The target is YcnE, a putative monooxygenase from Bacillota. Its binding site combines a helical surface, where charged and nonpolar side chains alternate, with the neighbouring strands.

Target sequence: MIVLIAKSVVPQKNKEAFLQVAEKLVSETRKEAGCIFYDFVKDSNEENVYYFVEKYTDQEAVEAHKNSEHFVTYAPKMRALREDAQLIQCDVLTFE

Starting minibinder, 64 residues: QISFRYNPNYTDEQRRSAIRAARRLGRIDPEARRLYRRLRRAARGDRRALDYLVSQFYTLYMAA

Modelled complex:
Amino acid sequence: MIVLIAKSVVPQKNKEAFLQVAEKLVSETRKEAGCIFYDFVKDSNEENVYYFVEKYTDQEAVEAHKNSEHFVTYAPKMRALREDAQLIQCDVLTFE
Amino acid sequence: QISFRYNPNYTDEQRRSAIRAARRLGRIDPEARRLYRRLRRAARGDRRALDYLVSQFYTLYMAA
């Protein structure tokens, strides 16, 4: 299983537009067969910082997400609205 | 800021997927179009440049 952590720094003037796009992306992404969870969250201490916290069954599911119609539609809009971004991909560790 | 580090360990499918995604995004985003052209050029035989550009593309466009 794979976890993605995607940080966005969004100027105050773009907050409303970014949240509207993010809401649509969350709704569509949660319908993907390989998506285990997809949460859009705000940093509790940094007013302009948001994260997508995402979990997928495997790398094929991650690629399906990145190639989906909803992702291709909304990714350029979000890029245009944020001033900084970071993407971290993690493999879920198993214990035992 | 691009805080994503260079990843030399992409699979060939991941590399191809990044190029396809950059092509699709490049239809509507000039910056994605420019990055797509660089990706194609690197794919001709410069694996290190290719993996750097794939890392950059994922950070810029795939952070969601």

All structures here, and the direction of every change in binding, are computed predictions that no measurement has checked. Each mutant is made from the running best, initially the starting design, and is compared with it.

## Mutant 1

What happens with Tyr61 to Phe and Ala63 to Leu in the binder?

Prediction: The mutant ranks lower. Tyr61, in helix 3, originally rests against target Arg79, and Ala63, in the tail, forms a backbone hydrogen bond with target Arg82. The mutant cannot be placed reliably, so the lost hydroxyl and the added bulk both remain suspects.

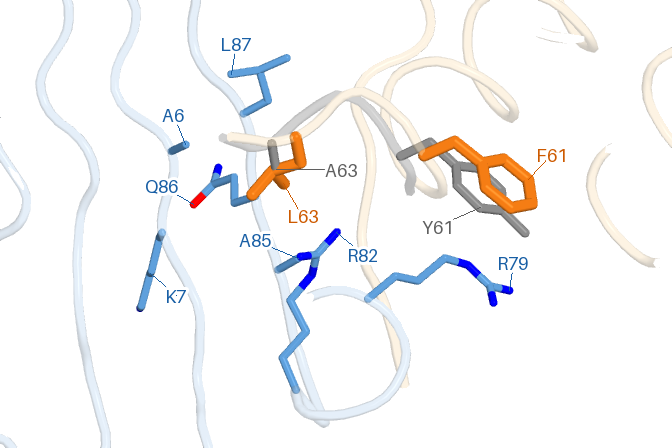
Binder Tyr61 to Phe and Ala63 to Leu near target Arg79, Arg82 and Leu87, with old side chains gray, new ones orange and target residues blue. Only one of the repeated predictions is pictured each time, with dashes for its possible hydrogen bonds; the text counts only contacts that most of the models share.

## Mutant 2

How does the binder fare with Gln14 to Tyr and Tyr61 to Lys?

Prediction: It ranks lower. Gln14, in helix 1, has no lasting contact to lose, whereas Tyr61 meets target Arg79. Lysine might repel that arginine, but the mutant's binding geometry is too uncertain to tell.

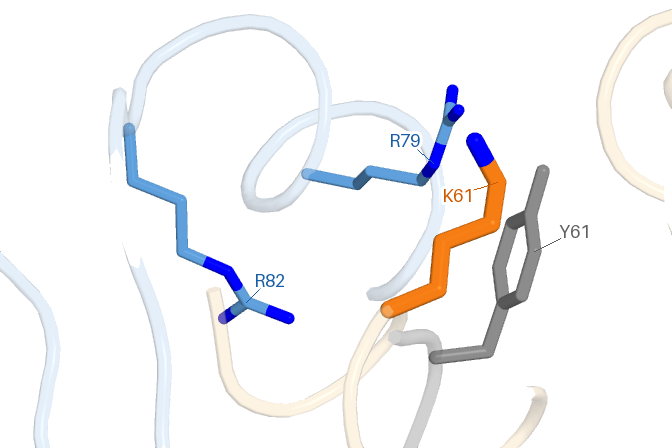
Binder Tyr61 to Lys, overlaid on the earlier design's pose, near target Arg79 and Arg82.

## Mutant 3

What do binder replacements Ile2 to Phe and Leu25 to Ile do?

Prediction: The pair ranks far higher and becomes the running best. In the opening loop, Phe2 reaches target Arg82, Glu83 and Asp84, where Ile2 has no regular partner. In helix 1, Ile25 keeps leucine's nonpolar contacts with target Val72 and Pro76. The ring may add contact surface, or isoleucine may fit more snugly; neither is tested alone.

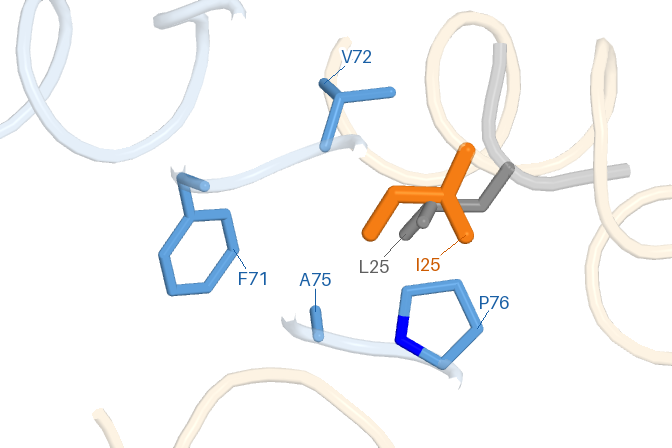
Binder Leu25 to Ile near target Phe71, Val72, Ala75 and Pro76.

## Mutant 4

Where do Arg20 to Leu and Met62 to Tyr leave the binder?

Prediction: It ranks below the running best. In helix 1, Leu20 gives up a salt bridge to target Glu63 and only grazes target Asn67. In the tail, Tyr62 retains methionine's contacts with target Lys66 and Phe71 and adds target Leu87. The lost charge pair may outweigh the extra packing.

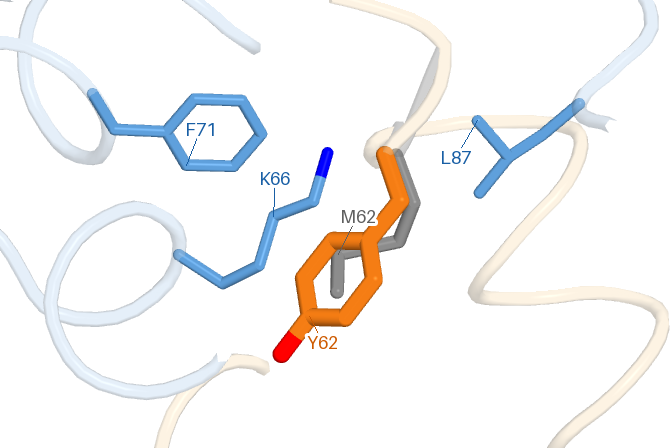
Binder Met62 to Tyr beside target Lys66, Phe71 and Leu87.

## Mutant 5

What if the binder carries Tyr61 to Trp and Ala63 to Phe?

Prediction: This mutant ranks far lower. In the running best, Tyr61 lies against target Pro76 and hydrogen-bonds to target Arg79, while the Ala63 backbone bonds to target Arg82. Larger side chains may crowd this region, though there is no dependable model of the mutant complex.

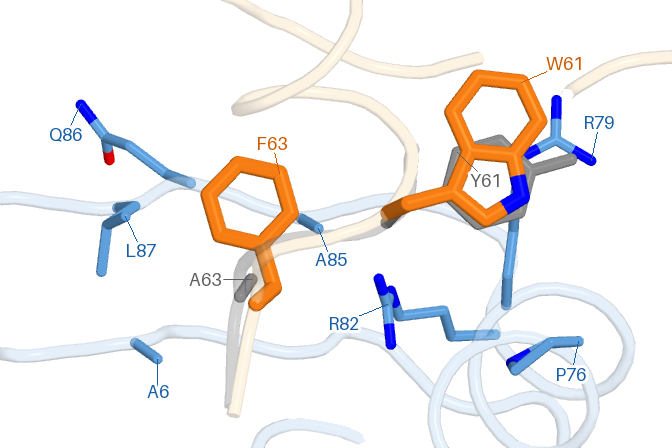
Binder Tyr61 to Trp and Ala63 to Phe near target Pro76, Arg79 and Arg82.

## Mutant 6

How do Arg24 to Thr and Met62 to Glu affect the binder?

Prediction: The design ranks lower. In helix 1, Thr24 touches target Val72 but lacks arginine's hydrogen bond to the backbone of target Asn67. Glu62 trades a backbone hydrogen bond with target Lys66 for a salt bridge. That gain may not offset the lost bonds or the cost of a charge beside target Phe71.

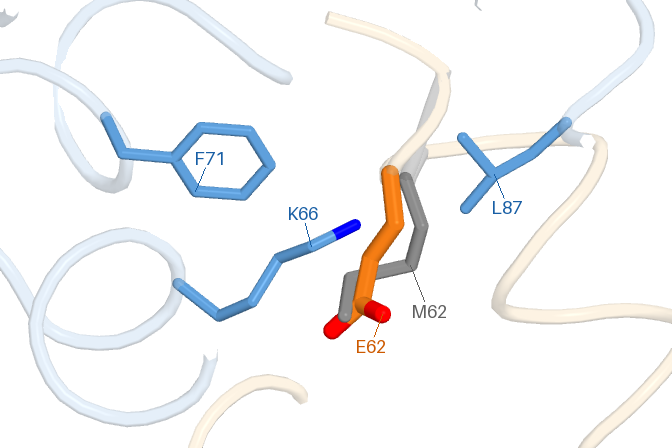
Binder Met62 to Glu beside target Lys66, Phe71 and Leu87.

## Mutant 7

What does binder Ala63 to Met do alone?

Prediction: It ranks far lower. Met63 spreads across target Arg82, Ala85, Gln86 and Leu87, but the backbone hydrogen bond to Arg82 disappears, as does the salt bridge from binder Arg20 to target Glu63. A long side chain here seems to displace the binder despite touching more of the target.

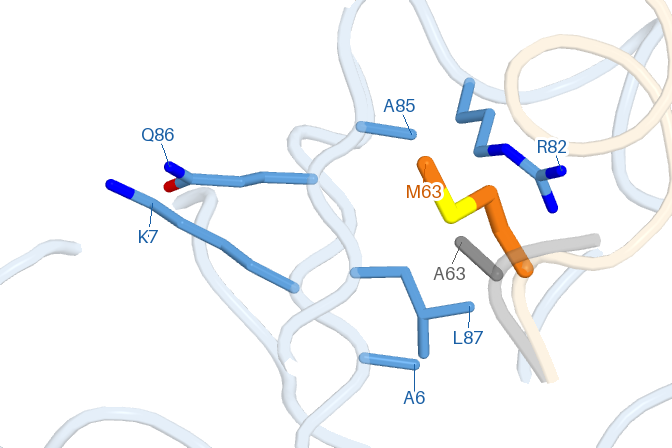
Binder Ala63 to Met among target Arg82, Ala85, Gln86 and Leu87.

## Mutant 8

What follows from binder Ala21 to Glu with Glu31 to Asp?

Prediction: The mutant ranks far lower. Beforehand, Ala21 in helix 1 has no persistent contact, and Glu31 in helix 2 forms a salt bridge with target Arg79. No trustworthy arrangement emerges afterward, so contacts cannot explain the drop.

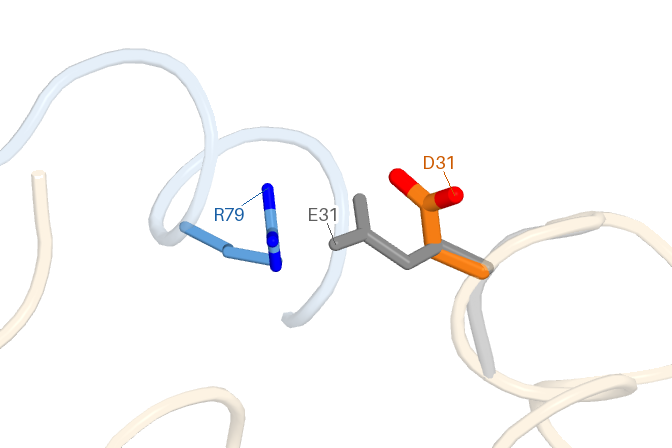
Binder Glu31 to Asp, overlaid on the earlier design's pose, near target Arg79.

## Mutant 9

How does a binder with Asp29 to Val and Thr59 to Met compare?

Prediction: It ranks lower. Loop residue 29 still meets target Pro76, and residue 59 in helix 3 still just brushes target Arg82 and Ala85. The cost may be indirect: helix 1 rearranges its contacts, and binder Arg20 loses its salt bridge to target Glu63.

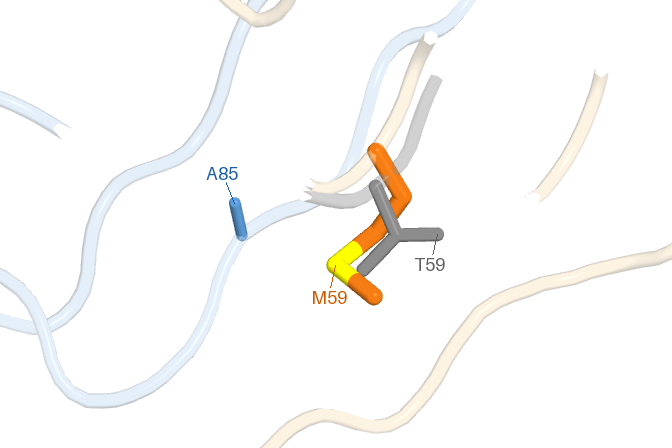
Binder Thr59 to Met near target Ala85.

## Mutant 10

What is the effect of binder Ser55 to Asp?

Prediction: The ranking is about the same, and the replacement is not kept. Neither side chain at this helix 3 position engages the target consistently, which probably explains the tolerance.

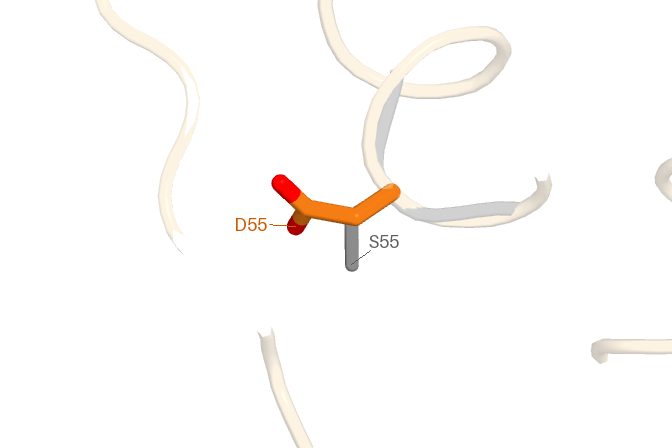
Binder Ser55 to Asp, with no target residue close enough to show.

## Mutant 11

How do binder Leu60 to Asp and Ala64 to Ser fare together?

Prediction: They rank far lower. In helix 3, Asp60 keeps leucine's contact with target Arg79 and backbone bond to target Arg82, without forming a salt bridge. At the tail's tip, Ser64 still meets target Met78 but touches target Phe71 in place of Phe52. A hydroxyl may suit this largely nonpolar pocket poorly, though the unpaired aspartate could also contribute.

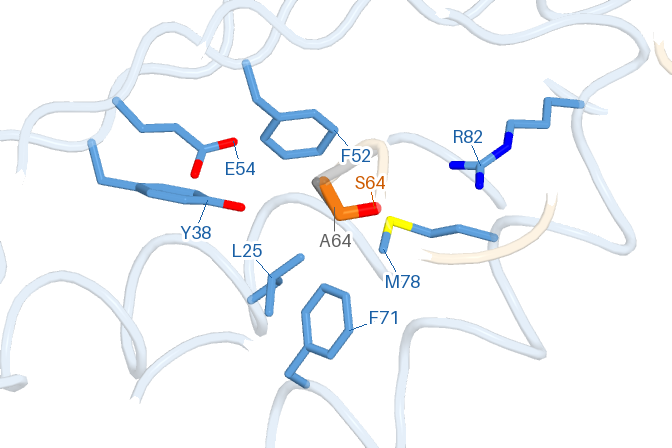
Binder Ala64 to Ser among target Phe52, Phe71 and Met78.

## Mutant 12

What comes of Glu13 to Leu in the binder?

Prediction: This mutant ranks higher and is carried forward. Glu13, in helix 1, sits near another negative charge, target Glu63. Leucine instead lies along target Gln59, Glu60 and Glu63. Relief of repulsion is the likely benefit, and it comes despite the loss of binder Arg20's salt bridge.

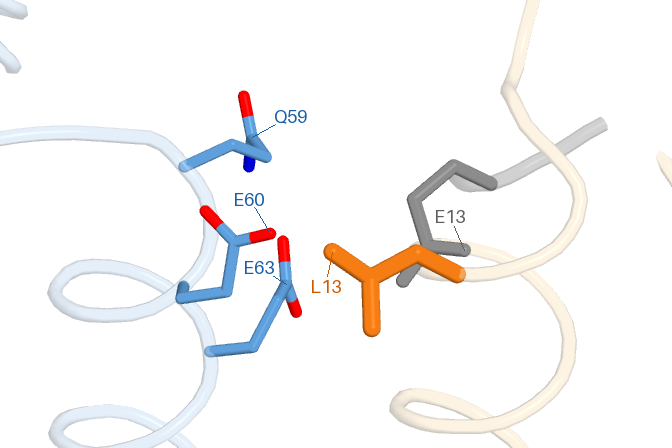
Binder Glu13 to Leu beside target Gln59, Glu60 and Glu63.

## Mutant 13

Where does the binder land with Arg5 to Thr and Ala64 to Thr?

Prediction: It ranks far lower. Loop residue 5 loses only faint contacts with target Gln86 and Ile88. Thr64 keeps alanine's pocket contacts, reaches target Leu25 and hydrogen-bonds to target Arg82. These gains do not explain the drop; as with serine, burying a larger, polar group may be costly.

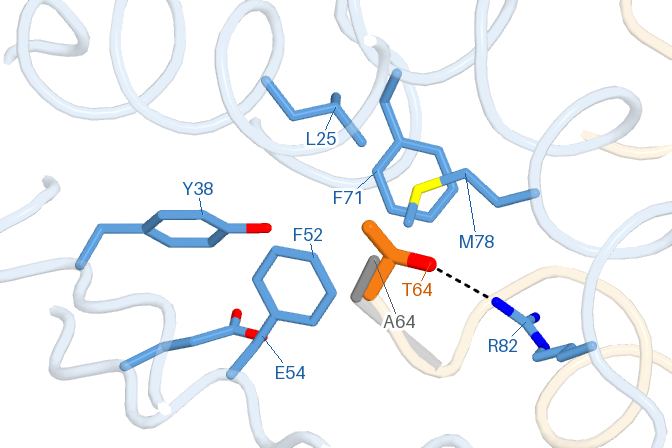
Binder Ala64 to Thr among target Leu25, Phe52, Phe71, Met78 and Arg82.

## Mutant 14

What does binder Leu13 to Met change?

Prediction: The two rank about level, and leucine stays. Met13 touches target Gln59 but no longer target Glu60 or Glu63. This suggests that avoiding a negative charge matters more here than the exact packing.

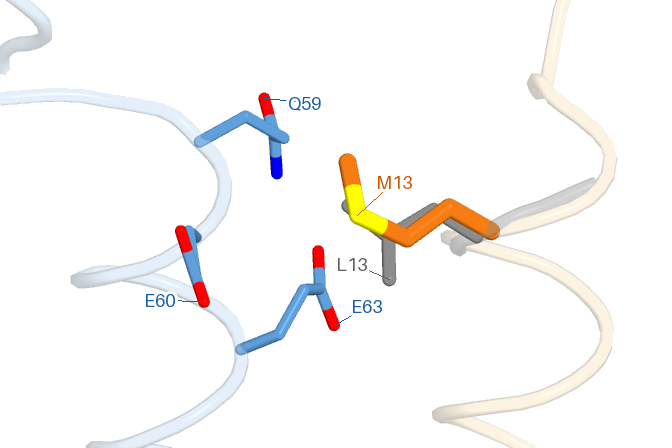
Binder Leu13 to Met beside target Gln59, Glu60 and Glu63.

## Mutant 15

How does the binder respond to Phe2 to Lys and Ala63 to His?

Prediction: It ranks far lower. Lys2 loses the ring's contacts with target Glu83, Asp84 and Ala85. His63 covers the same target residues as Met63 and bonds to the backbone of target Leu87, but likewise forfeits the backbone bond to target Arg82. Either replacement could contribute.

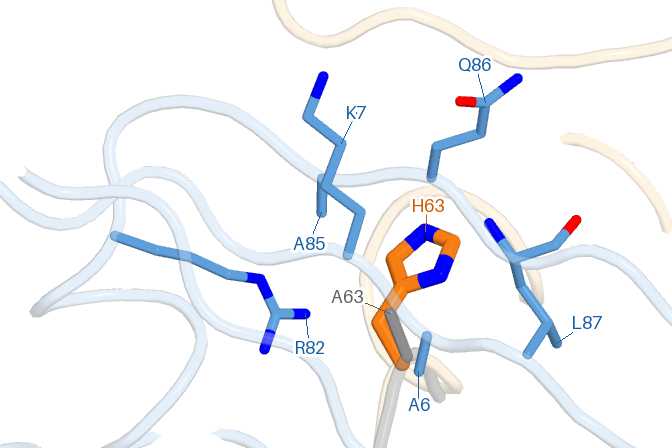
Binder Ala63 to His among target Arg82, Ala85, Gln86 and Leu87.

## Mutant 16

What does the charge reversal Glu31 to Arg do to the binder?

Prediction: The ranking hardly moves, and glutamate is retained. Arg31 leans on target Arg79, putting like charges in place of a salt bridge. That bridge may be worth little, or new contacts, such as binder Ser3 with target Asp84, may compensate.

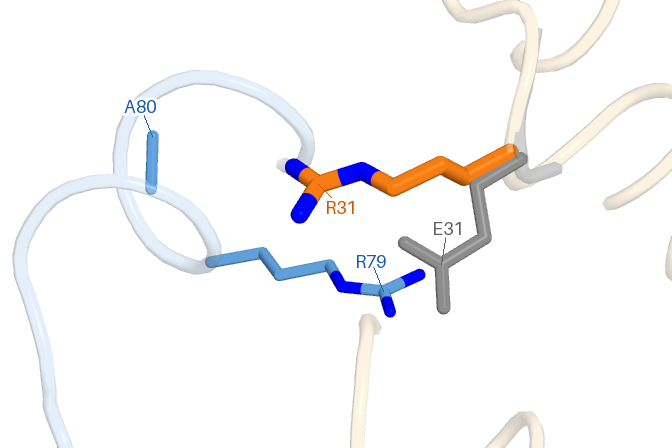
Binder Glu31 to Arg near target Arg79 and Ala80.

## Mutant 17

What results from binder Arg37 to Asp and Leu60 to Glu?

Prediction: The pair ranks higher and becomes the running best. Residue 37, in helix 2, has no stable target contact in either form. Glu60 keeps the backbone bond to target Arg82 and takes over the salt bridge to target Arg79 from binder Glu31. Glutamate's longer reach may allow what Asp60 does not, although neither replacement is tested alone.

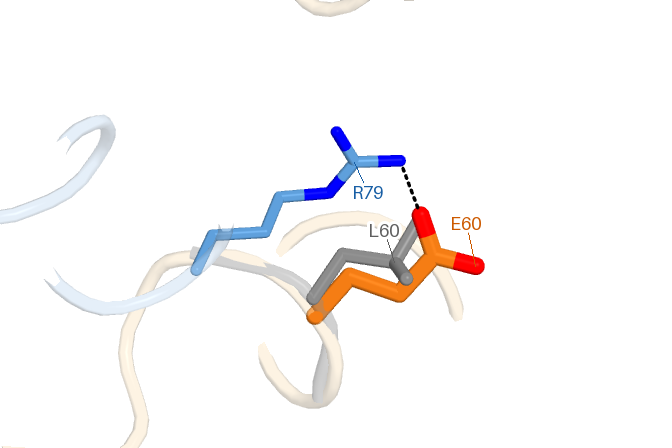
Binder Leu60 to Glu beside target Arg79.

## The overall best

The best design is mutant 17, which ranks far higher than the start and has a confidently predicted interface. It carries Ile2 to Phe, Glu13 to Leu, Leu25 to Ile, Arg37 to Asp and Leu60 to Glu.

Final sequence: QFSFRYNPNYTDLQRRSAIRAARRIGRIDPEARRLYDRLRRAARGDRRALDYLVSQFYTEYMAA

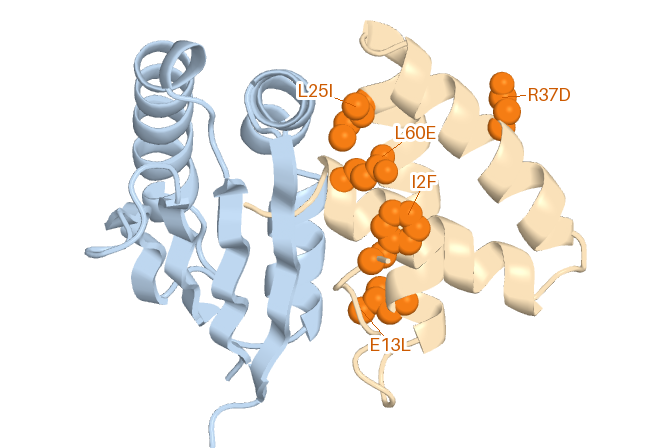
The final complex, with the target pale blue, the binder pale orange and side chains that differ from the start as orange spheres.

## What does this target want from a binder?

The predictions favor a binder ending in small residues: Ala63 with its backbone bonded to target Arg82, and Ala64 tucked against target Phe52, Phe71 and Met78. Just before them, they favor Glu60 and Tyr61 facing target Arg79, and Met62 against target Lys66 and Phe71.

Along helix 1, they favor uncharged leucine or methionine at binder position 13, near target Glu63. Binder Arg24 supplies polar links to target Asn67 and Glu69, while nonpolar binder Ile25 and Ile28 cover the patch around target Pro76. Binder Phe2 arrives with Ile25 in a large gain but is not among the final contacts, so its role is uncertain.

The predictions argue against a negative charge at binder position 13 and extra bulk at 63. Paired replacements also caution against a hydroxyl at 64 and against replacing Tyr61 or Met62. Additional contacts at the tail do not by themselves improve predicted binding.